Q: The target is a cytoplasmic protein from Bacillaceae: MTKEKNKNLKVIGEGSYPGGDYEKIKVIGRGEIFEDVCSQETKIIGEYHIKGKATMEHVHVTGKLSIDEELNSNRIKVIGELNVRKSMKANTLDMRGFLNGAGNVELEKMSLKGGFNITELLNVGDLQANLQVAPSKVGEIGGEKIIIKSRSFLKRSYTLEAEVIEGDKIYLEHTTAKIVRGNDIEIGPNCHIDKVEYRSTFTNKEKNSKNILQVNQI

The starting binder is a nanobody: QLQLQESGPGLVKPSETLSLTCTVSGGSDEFEHLNWGWIRQPPGKGLEWIGDIDHRGKTNYNPSLENRVTISVDTSKNQFSLKLSSVTAADTAVYYCARVVVIHGGARLFYVRGQGTLVTVSS

In silico complex, binder last:
């Protein structure tokens, strides 16, 4: 009986491929994996669609990756677009482009230059986002350190819309939210917030005092 | 790691055709599976998208330029090109070739680009 521990998948071109357990997956082109897939290393250049669950330790995508089920990973680097139709969990996500998450997204570290649309919860230890390319929307953000900036050399700026942002240390720019709650909260330019609830420090760098409807120390 | 380099004449007479070539190195087995594009920056102005070509040869052009622009690809040489016809002084700019990723909503990400080449349109 042949062990599958050293199984590799190398694909150049277009097609539909089975899932299974792989050591390395390298895909250049367009196509799909129509079953659940596990791998240690995955490199995708082009556009790929995984119909099943994906458990991929180290992922590097240049292009577009769509996953119909859950994504479980350790390290993810994407230049382009990542779509996950259910929950997503990883240690790190380093991304330039756009993230769509239809379920909860759970990360230890997230570094993003781009935008995101996460229907429910983004739960992240250290979130650093530079808003670009498209408007962002999220149900809730929970975390320890949350930094949202909008710095671009292009003349267009992009915004984040959220219901709730809760964390330990929070810095926001170009963000609209109903509730921002945390220990140390700093609000930068172009934010519109219904309520801020802070425990230790609060700073509003925006000159327009009407950008926050209510501020309470808790 | 991919590298992109623009080449072509730096001076073009009005009413003639601007012609540039981008040579891609460092990724020959990737070239035909990627999307390629051209952007430009007129003096003192922001970046302007010219157009791009996908892996199947489908082109998308800036509507303001589409009657004058042609983008083509030569996979055997890992090159793609820009032709802009009937140029005027308004077409003077630094021209960049780039790797393009088309994302949600049709937005374009130009994240690997060449050094740029100045093309001056002058009598």
């Amino acid at each position: 009986m042949t062990k599958e521990k050293n199984k590799n998948l190398k694909v150049i071109g277009e097609g539909s491929y089975p899932g299974g357990d792989y050591e390395k997956i390298k895909v250049i082109g367009r196509g799909e994996i129509f079953e659940d897939v596990c791998s240690q290393e995955t490199k995708i250049i082009g556009e790929y669609h995984i119909k099943g669950k994906a458990t991929m330790e180290h992922v590097h995508v240049t292009g577009k990756l769509s996953i119909d089920e859950e994504l479980n990973s350790n390290r993810i680097k994407v230049i382009g677009e990542l779509n996950v139709r259910k929950s997503m969990k990883a240690n790190t996500l380093d991304m330039r482009g756009f993230l769509n998450g239809a379920g909860n997204v759970e990360l230890e570290k997230m570094s993003l230059k781009g935008g995101f649309n996460i229907t429910e919860l983004l739960n992240v230890g250290d979130l650093q986002a530079n808003l670009q390319v498209a408007p962002s929307k999220v149900g809730e953000i929970g975390g320890e350190k949350i930094i949202i900036k909008s710095r671009s050399f292009l003349k267009r700026s992009y915004t984040l819309e959220a219901e709730v942002i809760e964390g330990d240390k929070i810095y926001l720019e170009h963000t609209t939210a109903k509730i921002v709650r945390g220990n140390d909260i700093e609000i930068g330019p172009n934010c519109h917030i219904d309520k801020v609830e802070y425990r230790s420090t609060f700073t509003n760098k925006e000159k327009n005092s009407k950008n926050i409807l209510q501020v309470n120390q808790i | 790691q991919l590298q992109l380099q623009e080449s072509g004449p730096g001076l073009v007479k009005p009413s003639e055709t601007l012609s540039l070539t981008c040579t891609v190195s460092g990724g020959s087995d990737e070239f035909e599976h990627l999307n390629w594009g051209w952007i430009r920056q007129p003096p003192g102005k922001g970046l302007e998208w010219i157009g791009d070509i996908d892996h199947r040869g489908k082109t998308n052009y800036n509507p303001s330029l589409e009657n004058r622009v042609t983008i083509s690809v030569d996979t055997s040489k890992n090159q793609f090109s820009l032709k802009l016809s009937s140029v005027t002084a308004a077409d003077t700019a630094v021209y960049y070739c780039a790797r393009v990723v088309v994302i949600h909503g049709g937005a374009r990400l130009f994240y690997v680009r060449g050094q740029g080449t100045l093309v001056t349109v002058s009598s």

How does it sit?

A: All structures and outcomes here are a model's predictions, plausible but untested by experiment. Numbering runs sequentially along each chain, not by an antibody scheme.

CDR1 lies against target Ile28, Gly29 and Ile45, while CDR2 reaches target Glu14 and Arg30. CDR3 covers the target surface around Thr62, Ile79, Glu81, Arg96 and Phe98. This design is the first template, the running best against which variants are compared.

Q: What do Glu30→Asp and Tyr111→Arg do together?

A: Binder Glu30 rests on target Ile28 and Ile45, and binder Tyr111 on target Thr62, Ile79 and Arg96. The variant scores far below the template and cannot be placed reliably. Repulsion from target Arg96 may contribute, but the mutations are not separated.

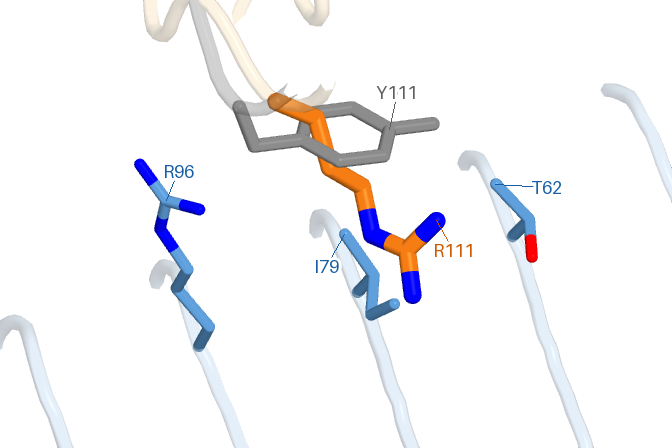
Tyr111→Arg is overlaid on the earlier pose, with the old side chain gray, the new one orange and target Thr62, Ile79 and Arg96 blue. In every panel, a dashed line is a polar contact in that particular model; the discussion ignores those that don't recur across predictions.

Q: And Tyr111→Asp alone?

A: Replacing that same ring improves predicted binding, and this becomes the template. Asp111 touches only target Ile79, and binder Arg99 loses its packing against target Thr62. The contacts don't explain the gain, though an acid may suit nearby target Arg96.

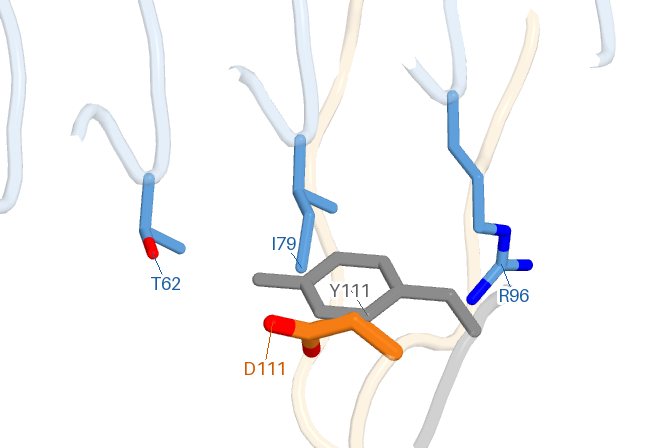
Tyr111→Asp is shown with target Thr62, Ile79 and Arg96.

Q: What about His104→Tyr in CDR3?

A: The histidine lies against target Phe98 and makes a backbone hydrogen bond to target Glu81. The variant ranks lower. Tyrosine keeps the bond but loses the packing, suggesting that the larger ring fits less well.

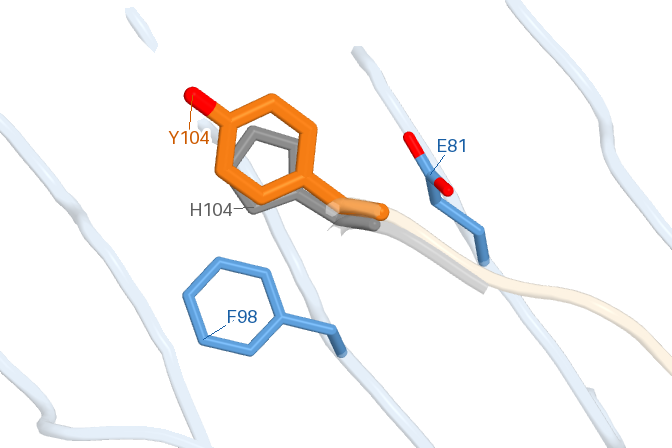
His104→Tyr appears beside target Glu81 and Phe98.

Q: How does Arg56→Lys in CDR2 fare?

A: The arginine forms a salt bridge with target Glu14. Predicted binding is essentially unchanged, and the template stays. Lysine finds no lasting partner, so the bridge seems to add little.

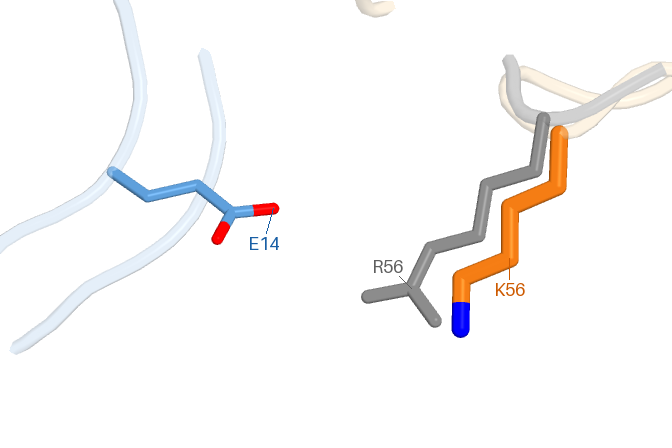
Arg56→Lys is shown with target Glu14.

Q: What happens with Val101→Ile and Ile103→Val in CDR3?

A: Binder Val101 touches target Gly63, while binder Ile103 meets target Gly80, Glu81, Gly97 and Val133. Predicted affinity increases, and both mutations enter the template. Ile101 adds target Ile79, while Val103 retains only target Gly80 and Glu81. The new hydrophobic contact may help, but neither mutation can be credited alone.

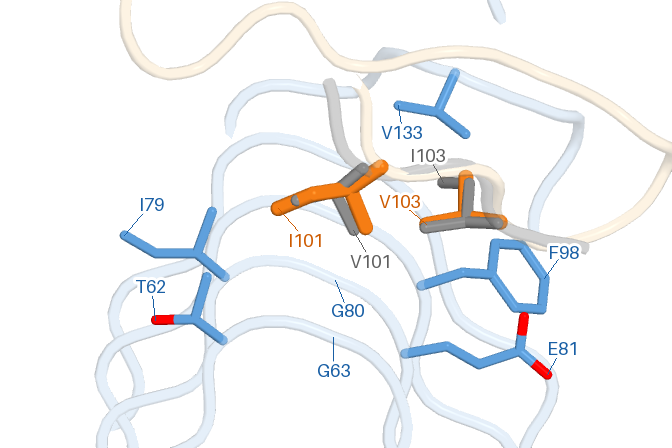
Val101→Ile and Ile103→Val appear among target Thr62, Gly63, Ile79, Gly80, Glu81, Phe98 and Val133.

Q: And Ile101→Thr with His104→Asp?

A: The isoleucine sits on target Gly63 and Ile79, the histidine on target Glu81 and Phe98. This is a far poorer predicted binder. Thr101 touches target Gly80 instead. Asp104 keeps the backbone bond but leaves target Phe98 and brings negative charge near target Glu81.

Elsewhere, binder Glu30 gains a salt bridge to target Lys43, and binder Arg56 nears the like-charged target Arg30. Lost packing and repulsion probably both contribute.

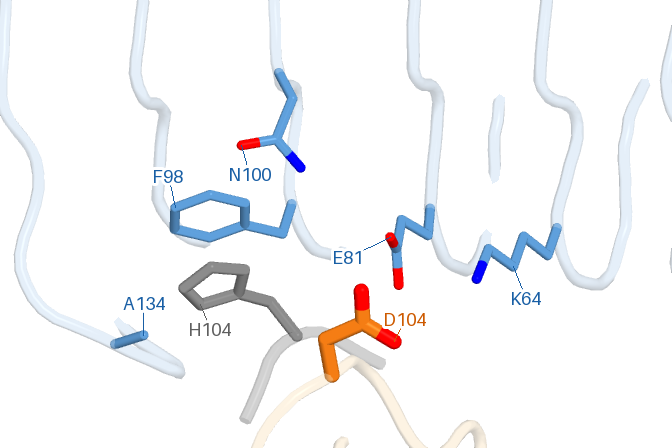
His104→Asp is shown with target Lys64, Glu81, Phe98, Asn100 and Ala134.

Q: What does Leu109→Ile do?

A: This CDR3 leucine only grazes the target around Ile79, Arg96 and Val133. The variant scores about level with the template and is not kept. Isoleucine settles against target Arg96, apparently an even exchange between similar side chains.

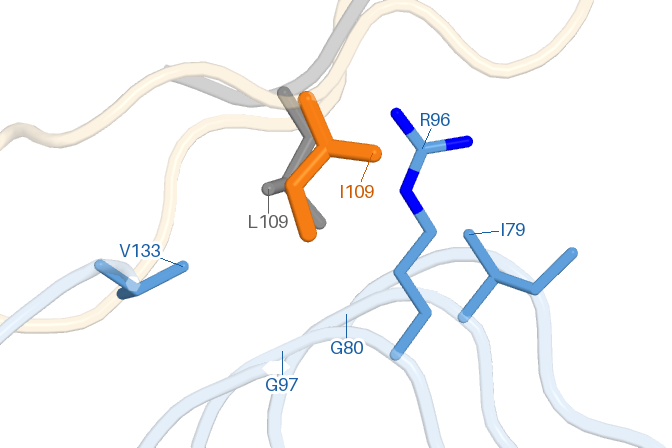
Leu109→Ile appears with target Ile79, Gly80, Arg96, Gly97 and Val133.

Q: How about Val103→Tyr?

A: The valine rests against target Gly80 and Glu81. Predicted binding is greatly reduced, and no dependable pose emerges. A site that accepts valine or isoleucine may lack room for an aromatic ring.

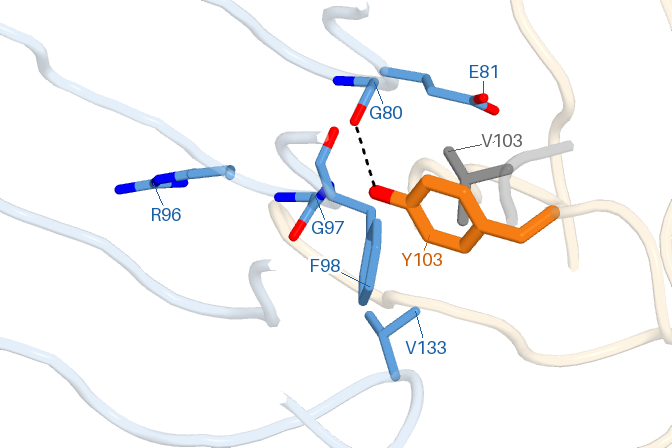
Val103→Tyr is shown with target Gly80, Glu81, Arg96, Gly97, Phe98 and Val133.

Q: And His55→Glu in CDR2?

A: The histidine leans on target Arg30 and hydrogen-bonds to it. Predicted affinity decreases. Despite its opposite charge, glutamate hardly reaches that arginine, so the lost contact is a likely cause. Binder Arg56 meanwhile bridges to target Glu14 but also approaches the positive target Arg30.

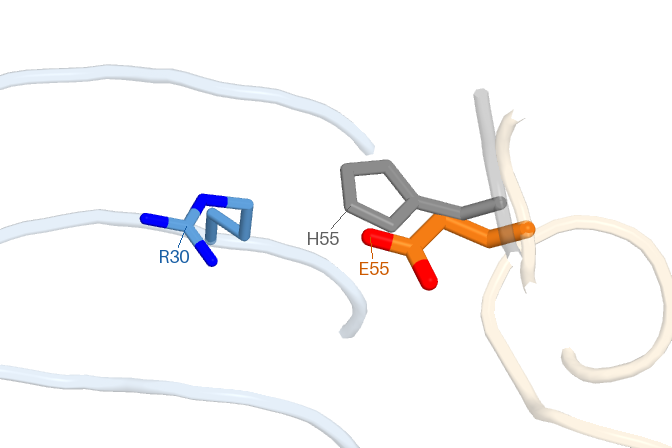
His55→Glu appears beside target Arg30.

Q: What follows from Asp111→Lys?

A: The aspartate touches target Ile79. The variant ranks far lower, and its placement is uncertain. Repulsion from target Arg96 would fit both this result and the earlier variant carrying arginine here.

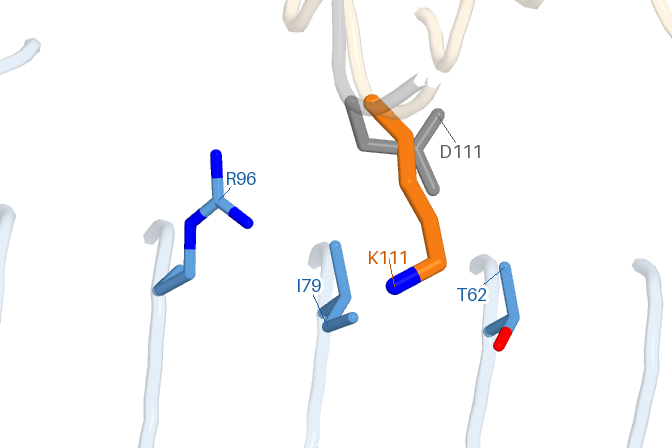
Asp111→Lys is overlaid on the earlier pose with target Thr62, Ile79 and Arg96.

Q: What about His104→Trp?

A: The template's histidine still contacts target Glu81 and Phe98. Tryptophan makes a poorer predicted binder. It keeps both interactions and adds target Asn100, so the contacts leave the decline unexplained.

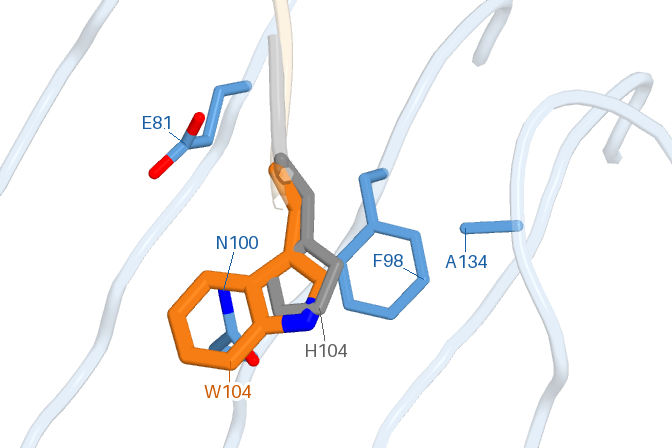
His104→Trp is shown with target Glu81, Phe98, Asn100 and Ala134.

Q: How do His33→Ser and Ile101→Glu fare together?

A: His33 in CDR1 covers target Ile12, Ile28 and Gly29, and binder Ile101 meets target Gly63 and Ile79. The pair scores far below the template. Serine merely brushes the surface, while glutamate trades target Ile79 for Gly80. Lost hydrophobic packing is a plausible cause, though each mutation's share is unknown.

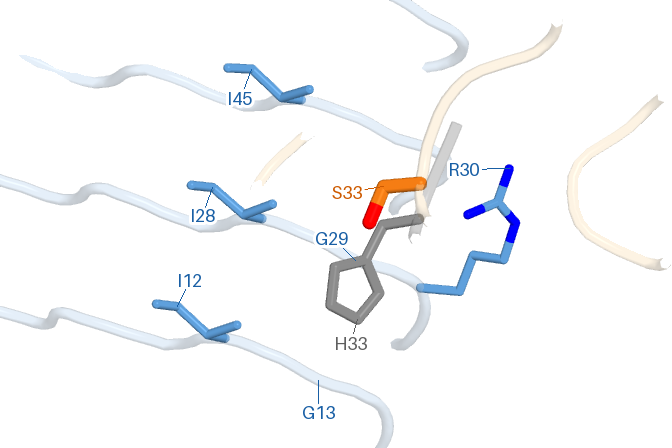
His33→Ser appears among target Ile12, Gly13, Ile28, Gly29, Arg30 and Ile45.

Q: And Asp29→Ile in CDR1?

A: The aspartate lies against target Ile12. The variant ranks higher and becomes the template. Ile29 itself makes no stable target contact. Binder Glu32 gains target Ile45, and binder His33 exchanges target Ile28 for Glu14. Binder Leu34 leaves target Ile45, and binder His55 loses its hydrogen bond to target Arg30. The benefit may be indirect, through a rearranged loop.

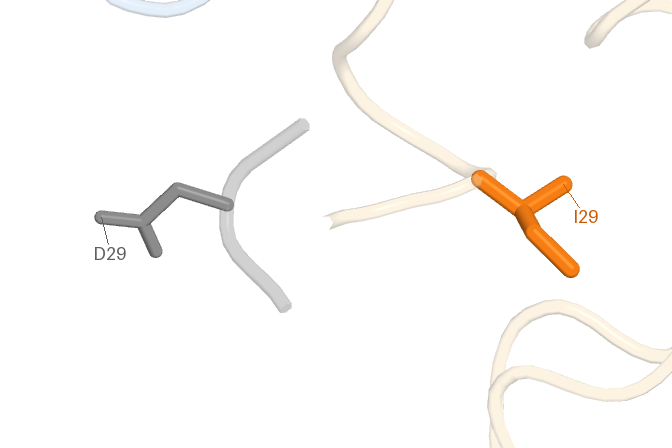
Asp29→Ile is shown with the old binder overlaid on the new pose.

Q: What does Arg99→Ser do in CDR3?

A: The arginine only skims target Ile45 and Thr62. Predicted affinity decreases sharply. Serine holds no steady contact, and the nanobody shifts. Binder His33 moves from target Glu14 and Gly29 to Ile45 and Thr62, binder Ile101 loses target Thr62, and framework Leu47 meets target Leu154. The arginine may therefore help position the loops.

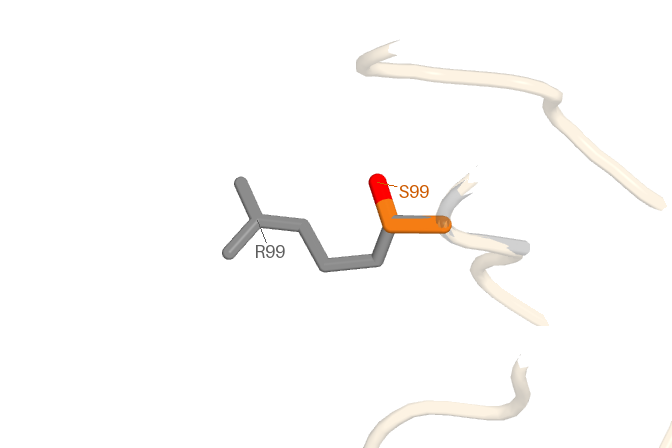
Arg99→Ser appears with the old binder superimposed on the new pose.

Q: And His33→Tyr?

A: The histidine now touches target Glu14 and Gly29. Predicted binding is about the same, so the template stands. Tyrosine keeps both contacts, hydrogen-bonds to target Glu14 and reaches target Arg30 and Glu47, additions that seem to bring no net benefit.

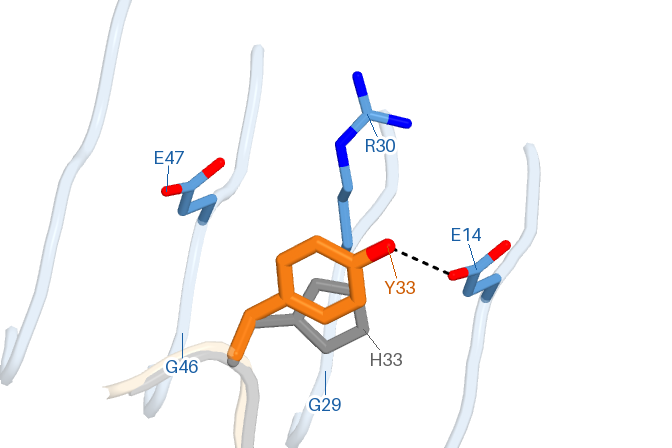
His33→Tyr is shown with target Glu14, Gly29, Arg30, Gly46 and Glu47.

Q: Which design ranks highest overall?

A: The one carrying Asp29→Ile, Val101→Ile, Ile103→Val and Tyr111→Asp: QLQLQESGPGLVKPSETLSLTCTVSGGSIEFEHLNWGWIRQPPGKGLEWIGDIDHRGKTNYNPSLENRVTISVDTSKNQFSLKLSSVTAADTAVYYCARVIVVHGGARLFDVRGQGTLVTVSS

It scores far above the start, with a confidently predicted interface.

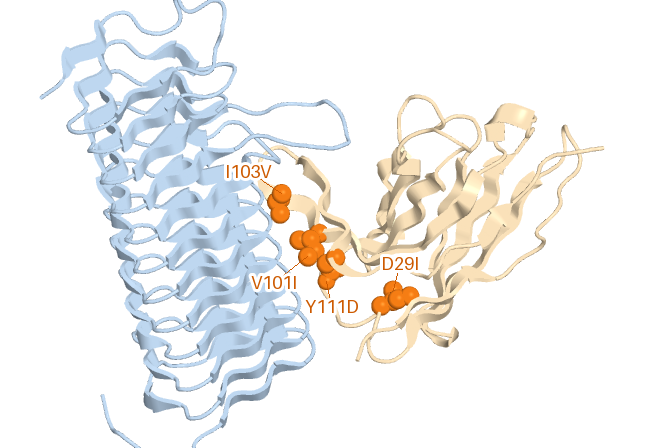
The final complex shows the target in pale blue and the binder in pale orange, with mutated side chains as orange spheres.

Q: What does this target want from a binder?

A: The predictions favor compact hydrophobic CDR3 side chains: Ile101 on target Thr62, Gly63 and Ile79, Val103 on target Gly80, and leucine or isoleucine at 109. At binder position 104, against target Glu81 and Phe98, they prefer histidine to larger rings.

In CDR1, Phe31 rests on target Ile12 and shares a backbone hydrogen bond with target Gly29, while binder position 33 accepts histidine or tyrosine. The predictions also favor binder Ile29, His55, Arg99 and Asp111, despite little direct contact in the final pose.

They disfavor positive charge at binder position 111, tyrosine at 103, glutamate at 55 and serine at 99. Polar residues at 101 and an acid at 104 also look unfavorable, though that evidence comes only from paired mutations.